Interviewer: What surface does this minibinder cover?

Designer: A mostly helical face of a response regulator receiver domain-containing protein from Chitinophagaceae, with hydrophobic side chains bordered by acidic ones. Structures and outcomes alike are computed here, not measured.

Interviewer: The target sequence is: MPVGKRLILLVDDDPDDIELLDEAFSFYQPAPEIITAQSGRQALDMLMNRPADPLPDIIILDYNMPDMTGAEVLGALRNVERFNHTLKVIWSTSNATHYEKICKENGATHFFKKPDKMEELHALAGKLLSL

The 79-residue binder starts as: MTDEEMKEALYEKMREIMANNGVDKAIELLEKLLKELEEAREKDDTEVVNEMIEIVKRMIGHAKRFKRKMERKEGEEEQ

Predicted complex (target, then binder):
């Protein structure tokens, strides 16, 4: 488990969700470096069209985005070998079992419900940094 | 205690507050912590105390944003 700065790509069309999770990470030491995308297409452009950029250690994907679902983003990454060791995490307002199954089939390593309580948000941030 | 050790202790205190309380109680406790730091600044106005004040203010803002988001979500579910 790396002790130094982690690189996390956070993909979510809701800027409040981005801000809240980014801020939760910032209260851990060392804080990770966060890069963000507000759509699935923006995320894929960042990942696929900039091969010289460092790869994220973790990609966190919202499931419900207007242009592409998180599962569709995962599907686009599934057969690209350089992402085989990147942790792919879905976080979703719904913990419905069929969403989790679909995401795992497309290469997600973890699926989390977006927290309804602040202590759960901070626990999630700590969990993600321990992966 | 070094400046870095003081800030680390502050982060640990804030994480304990956030982990052990609901959002309203956490805000109350963070505001008390802010008041304590402001009183400490009145006695000894140092760079590290000012940094700690800003860190606590940021956590309070974060908690209030979380509370507002959850209140909007709760209102939408009732409709």
């Amino acid at each position: 488990m790396p002790v130094g700065k982690r690189l996390i790509l956070l993909v979510d069309d809701d800027p409040d969700d981005i801000e809240l999770l980014d801020e939760a990470f910032s209260f851990y030491q060392p804080a990770p470096e966060i890069i963000t995308a507000q759509s699935g297409r923006q995320a894929l452009d960042m990942l696929m069209n900039r091969p010289a950029d460092p790869l994220p250690d973790i990609i966190i994907l919202d499931y419900n985005m207007p242009d592409m679902t998180g599962a569709e983003v995962l599907g686009a990454l599934r057969n690209v070998e350089r992402f085989n060791h990147t942790l792919k995490v879905i976080w979703s307002t719904s913990n419905a079992t069929h969403y989790e199954k679909i995401c795992k089939e497309n290469g997600a390593t973890h699926f989390f419900k977006k927290p309804d309580k602040m202590e759960e948000l901070h626990a999630l941030a700590g969990k993600l940094l321990s992966l | 205690m070094t400046d870095e050790e003081m800030k680390e202790a502050l982060y640990e205190k804030m994480r304990e507050i956030m982990a052990n309380n609901g959002v309203d109680k956490a805000i109350e406790l963070l505001e008390k912590l802010l008041k304590e730091l402001e009183e400490a600044r009145e006695k000894d106005d140092t760079e590290v105390v000012n940094e700690m004040i800003e860190i606590v203010k940021r956590m309070i803002g974060h908690a209030k944003r979380f509370k507002r988001k959850m209140e909007r979500k709760e209102g939408e579910e009732e409709q």

Every mutation is in the binder, made on the best design so far, the template. Take A19F/M59E/M70F/K73R. Met59, in helix 3, lies against target Phe27 and His122, and Met70 against Asp116. Ala19 and Lys73 only graze the target. Does this reduce affinity?

Designer: Yes, predicted affinity falls sharply, with no reliable bound arrangement. A charge beside target Phe27 could be costly, but the mutations can't be separated.

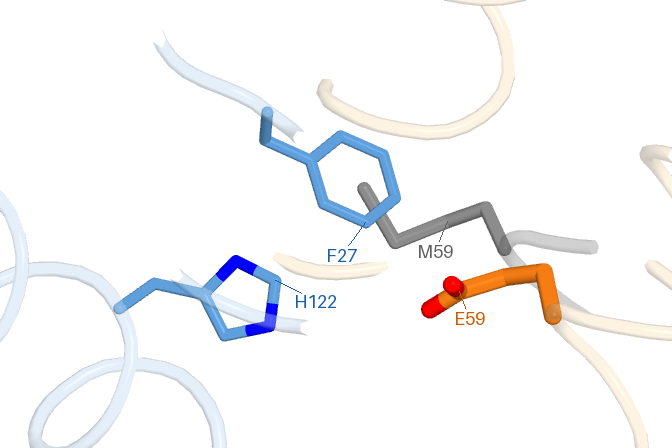
M59E near target Phe27 and His122, with the old side chain gray, the new one orange and target residues blue. Dashes in these pictures mark polar contacts in a single prediction; a bond that most other predictions lack is treated as absent in the text.

Interviewer: In R58P/M59F/R72K/K73Y, Arg58 brushes target Phe27 and Arg72 forms a salt bridge with Asp16. What is the expected effect?

Designer: It is expected to diminish binding. Phe59 meets target Ser26 and Phe27 but leaves His122, and the salt bridge goes. Proline may also strain helix 3.

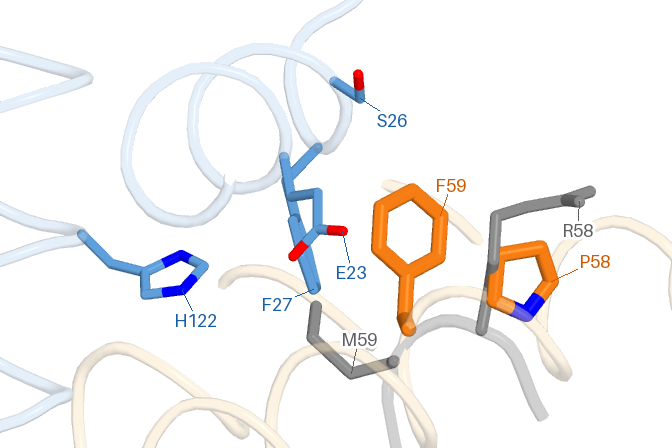
M59F and R58P with target Glu23, Ser26, Phe27 and His122.

Interviewer: Next is R15H/R58M/M59K/K69L. Arg15, in helix 1, hydrogen-bonds to the backbone of target Phe27, while Lys69 pairs with Asp14 and Asp17. True or false: this makes a weaker binder.

Designer: True, as modelled. His15 bonds to target Tyr28 instead, and Lys59 to Ser26. Leu69 keeps Leu20 but cannot form salt bridges, and binder His62 loses its bond to Glu23. Those losses may outweigh the gains.

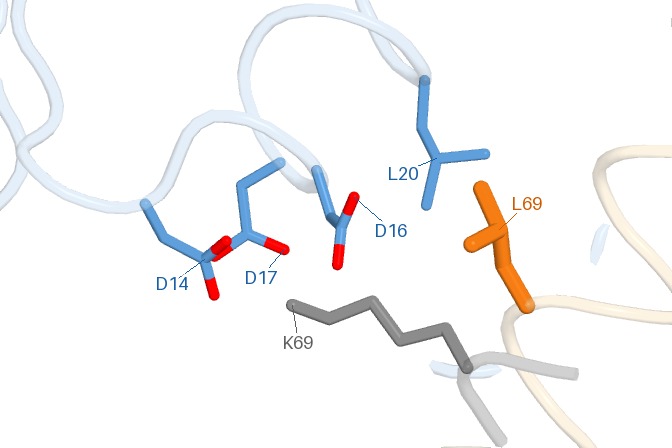
K69L with target Asp14, Asp16, Asp17 and Leu20.

Interviewer: Arg65 bridges to target Glu19 and Glu23, and Met70 rests on Asp116. Does R65Q/M70W weaken or strengthen the grip?

Designer: It weakens the predicted grip. Trp70 still rests on target Asp116. Gln65 hydrogen-bonds to Glu19, but a neutral amide probably suits this acidic patch less well.

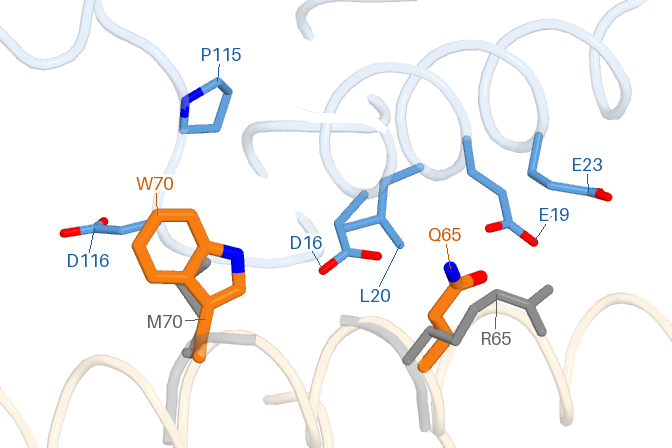
R65Q and M70W with target Glu19, Leu20, Glu23 and Asp116.

Interviewer: Tyr11, in helix 1, touches target Phe27 and Gln29. Does Y11L/M70E, which also replaces the methionine by Asp116, reduce affinity?

Designer: No, it raises predicted affinity and becomes the template. Leu11 keeps both contacts, and Glu70 hydrogen-bonds to the backbone of target Met118. That bond may help, though neither mutation appears alone.

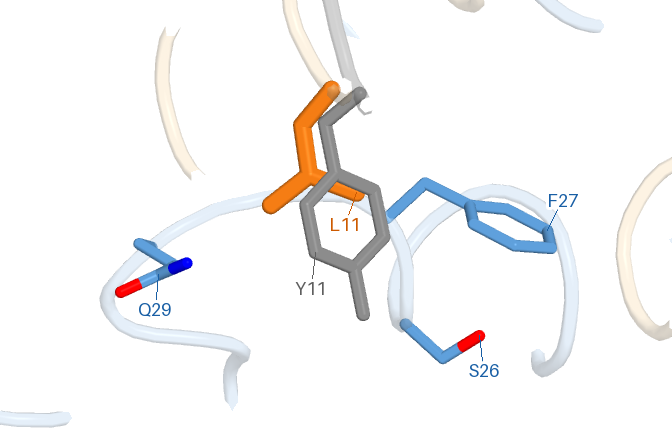
Y11L with target Ser26, Phe27 and Gln29.

Interviewer: What should we expect from K7Q/A19Q/N21F/M59E? Lys7 has no lasting contact, Ala19 and the loop residue Asn21 skim target Glu119, and Met59 sits on Phe27 and His122.

Designer: Much weaker predicted binding, without a trustworthy pose. Both variants carrying Glu59 behave this way, which casts suspicion on it without isolating it.

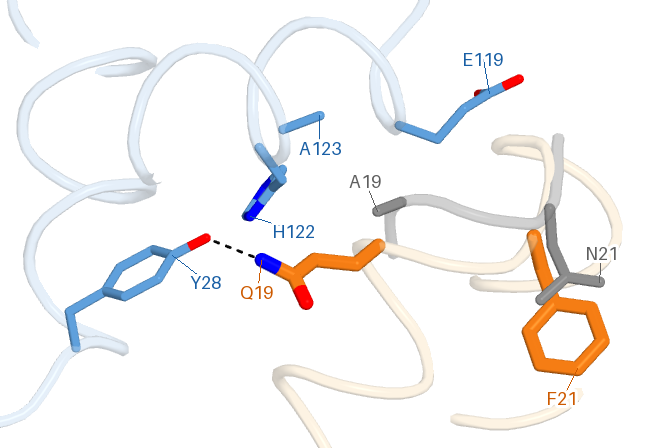
A19Q and N21F with target Tyr28, Glu119, His122 and Ala123.

Interviewer: K7L/E28V/I55V/M59A changes Met59 again, along with Ile55, which grazes target Phe27, and two residues without stable contacts. True or false: binding weakens.

Designer: False, it is predicted to strengthen, and all four mutations enter the template. Ala59 still touches target Phe27, binder Met18 now reaches that ring too, and Ala63 regains Met118. A small residue at 59 may let the helices settle closer.

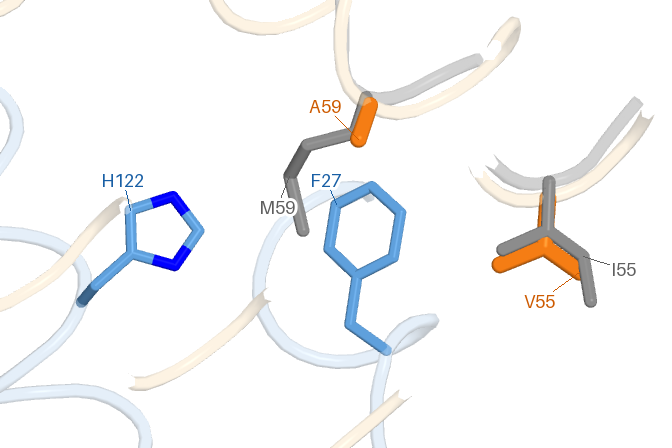
M59A and I55V with target Phe27 and His122.

Interviewer: Arg58 now hydrogen-bonds to target Ser26 and lies on Phe27, while Glu8 brushes Gln29. Does E8R/R58K weaken or strengthen the grip?

Designer: Neither: the modelled grip is essentially unchanged, so the template stays. Lys58 keeps both contacts, plausibly because it too is long and positive, and Arg8 remains peripheral.

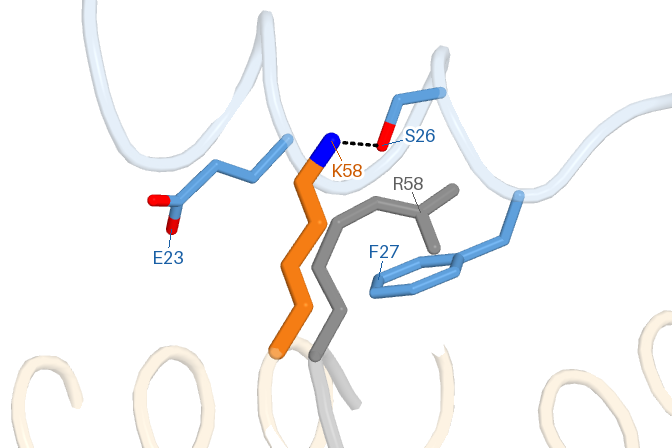
R58K with target Glu23, Ser26 and Phe27.

Interviewer: Does E4M/E8K/R15Y/F66M reduce affinity? Both glutamates graze target Gln29, Arg15 holds the Phe27 backbone, and Phe66 nestles among Leu20, Asp116, Lys117, Met118 and Leu121.

Designer: No, predicted affinity stays about level, and the template is retained. Tyr15 keeps only target Tyr28, while Met66 keeps Leu20, Lys117 and Met118. The contacts don't explain why these losses cost so little.

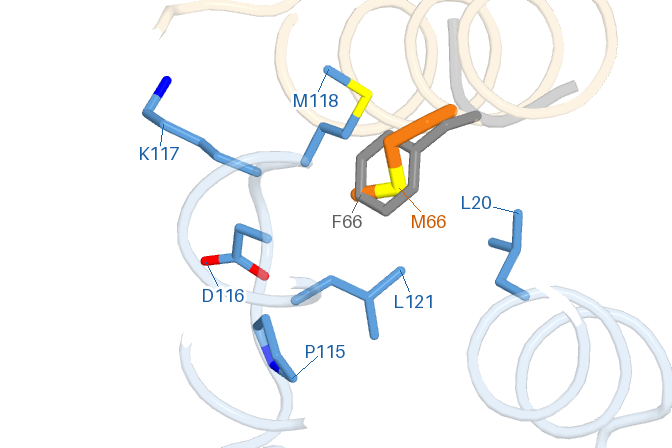
F66M with target Leu20, Asp116, Lys117, Met118 and Leu121.

Interviewer: With Glu8 at the edge of target Gln29 and Ala59 against Phe27, what is the expected effect of E8N/A59V?

Designer: It is expected to diminish binding greatly. Asn8 meets target Gln29 and Val59 still touches Phe27, but binder Met14 and Arg58 lose that ring. Branched valine may wedge the surfaces apart.

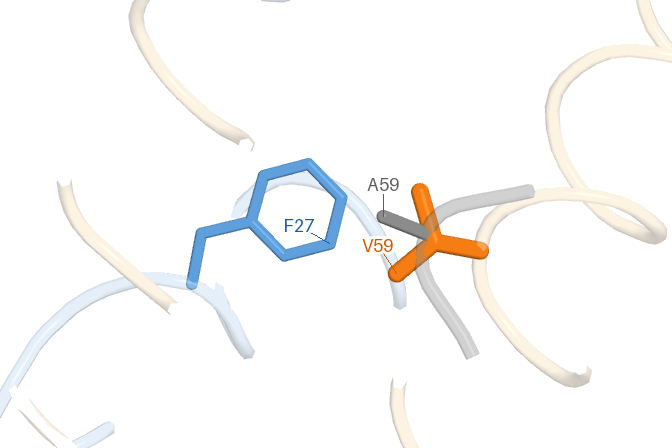
A59V beside target Phe27.

Interviewer: Consider N21M/A26K/A63S/E70I. Ala63 sits on target Met118, which Ala26 of helix 2 and Glu70 just reach, and Asn21 skims Glu119. True or false: this is a weaker binder.

Designer: True, far weaker by prediction, and its placement is uncertain. Adding polar groups around target Met118 may be unfavorable, but no single mutation can be blamed.

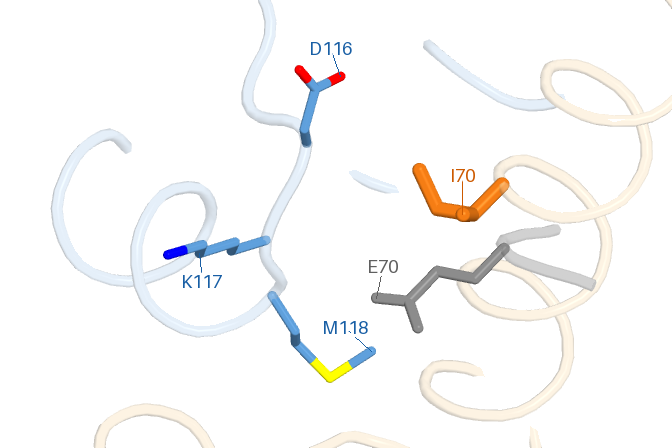
E70I with target Asp116, Lys117 and Met118.

Interviewer: Binder Val23 and Ala63 both press on target Met118. Which way does V23R/A63I move the grip?

Designer: The computed grip is far weaker. Ile63 keeps the contact, Arg23 almost loses it, and binder Arg65 loses its bridge to target Glu19. Charge and extra bulk probably fit poorly around this methionine.

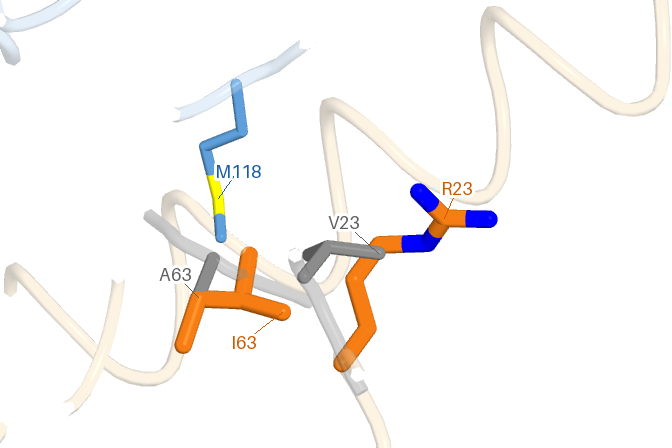
V23R and A63I around target Met118.

Interviewer: In L7I/E8M/R58E/E70V, Leu7 and Glu8 brush target Gln29, Arg58 holds Ser26 and Phe27, and Glu70 skims Asp116 through Met118. Does affinity drop?

Designer: Yes, in the prediction. Met8 settles against target Gln29, but Glu58 loses Ser26 and only grazes Phe27, and binder Lys73 loses its bridge to Asp116. A negative charge at 58 may be unwelcome on this acidic face.

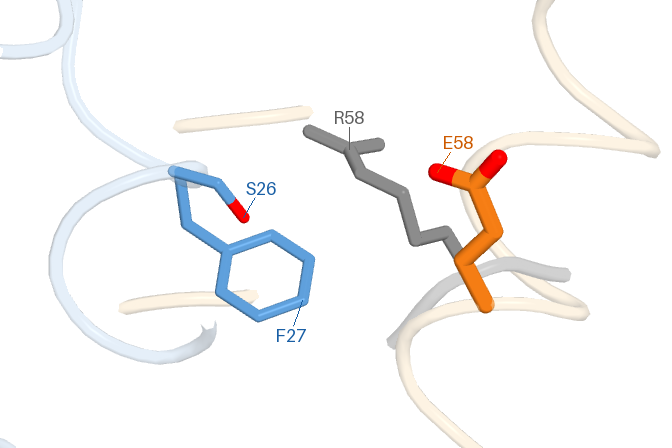
R58E with target Ser26 and Phe27.

Interviewer: Met18, in helix 1, spans target Phe27, Met118 and His122, and Lys73 pairs with Asp116. What do you expect of M18I/K73H?

Designer: A large predicted loss of binding. Ile18 keeps those neighbors and adds target Glu119, but His73 loses the salt bridge, and binder Arg58 leaves Ser26 and Phe27. Either the lost charge or stiffer packing could be responsible.

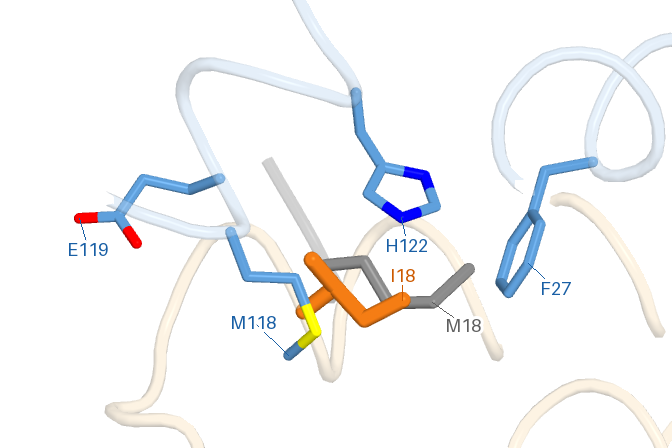
M18I with target Phe27, Met118, Glu119 and His122.

Interviewer: His62, in helix 3, touches target Leu20 and Phe27 and hydrogen-bonds to Glu23 and His122, while Arg58 holds Ser26. True or false: R58K/H62F weakens binding.

Designer: True, and by a lot in the model. Phe62 reaches target Met118 and Leu121 but can make neither hydrogen bond. Lys58 keeps Ser26 and seemed tolerated earlier, so Phe62 is the likelier cause.

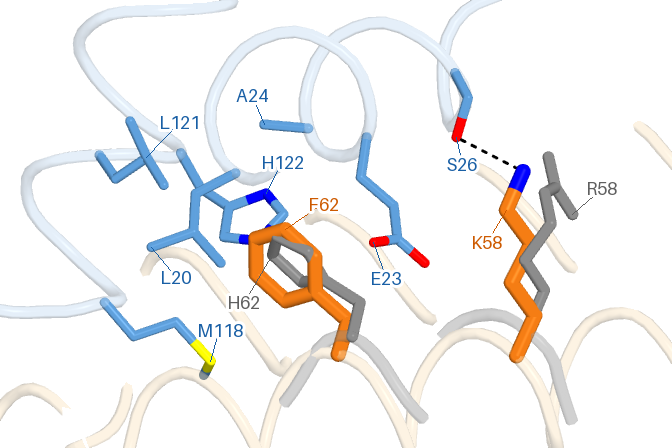
H62F and R58K with target Leu20, Glu23, Ser26, Met118, Leu121 and His122.

Interviewer: Does E8K/N21D/R65Q/K73R weaken or strengthen the grip? Glu8 and Asn21 are marginal contacts, Arg65 pairs with target Glu19 and Glu23, and Lys73 with Asp116.

Designer: It greatly weakens the predicted grip. Gln65 hydrogen-bonds to target Asp16 and Glu19, and Arg73 to the Asp116 backbone. Hydrogen bonds probably compensate poorly for the salt bridges they replace.

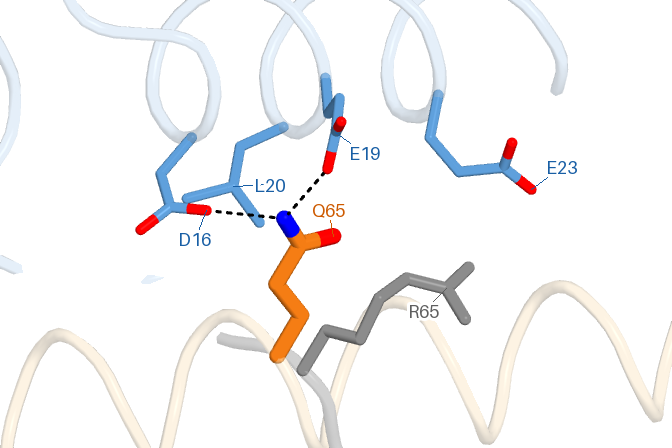
R65Q with target Asp16, Glu19, Leu20 and Glu23.

Interviewer: E4R/H62F changes Glu4, barely in reach of target Gln29, and the histidine bonded to Glu23 and His122. Does it reduce affinity?

Designer: Yes, predicted affinity drops steeply. Arg4 makes no lasting contact, and Phe62 packs widely yet again lacks both bonds. That suggests this site needs polar partners more than extra hydrophobic contact.

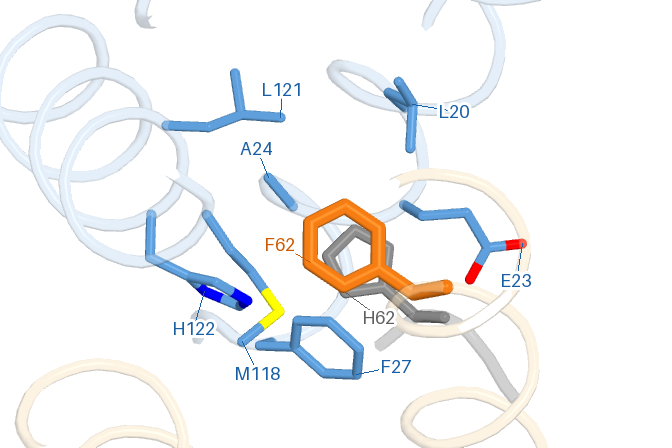
H62F with target Leu20, Glu23, Ala24, Phe27, Met118, Leu121 and His122.

Interviewer: Ile53, in helix 3, has no stable target contact, and Phe66 sits between target Leu20 and the Asp116 to Leu121 stretch. What is the expected effect of I53V/F66M?

Designer: It is expected to enhance binding, and becomes the template. Met66 keeps target Leu20, Lys117 and Met118, and binder Lys69 gains Leu20. Flexible methionine may fit more easily, but it also appeared in a neutral variant, so Val53 may contribute.

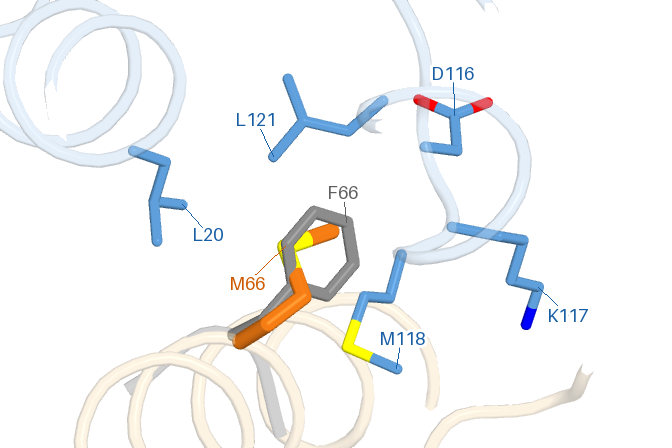
F66M with target Leu20, Asp116, Lys117, Met118 and Leu121.

Interviewer: Which design is best overall?

Designer: That last one, carrying K7L/Y11L/E28V/I53V/I55V/M59A/F66M/M70E. Its interface is modelled with confidence, and it is predicted to bind far better than the start.

Its sequence is: MTDEEMLEALLEKMREIMANNGVDKAIVLLEKLLKELEEAREKDDTEVVNEMVEVVKRAIGHAKRMKRKEERKEGEEEQ

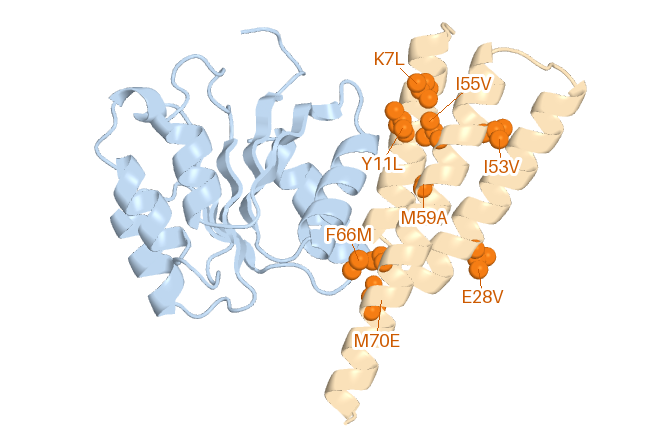
The final complex, with the target pale blue, the binder pale orange and side chains that differ from the start as orange spheres.

Interviewer: So what does this target want from a binder?

Designer: The predictions favor close hydrophobic packing around two target residues. Phe27 is surrounded by binder Leu11, Met14, Met18, Val55 and Ala59, and Met118 by Met18, Val23, Ala63 and Met66. They favor alanine at 59 and 63, and histidine at 62 to hydrogen-bond with target Glu23 and His122.

Around that core, they favor arginine or lysine at 58 for target Ser26, Glu70 to reach the Met118 backbone, and positive residues facing the acids: Arg65 for Glu19 and Glu23, Lys69 for Asp17, Arg72 for Asp16 and Lys73 for Asp116. Binder positions 4 and 8 look more permissive.

Since the mutations came in groups, the cautions are inferences: avoid charge or branching at 59, crowding near target Met118, phenylalanine at 62 and neutralizing the positive rim.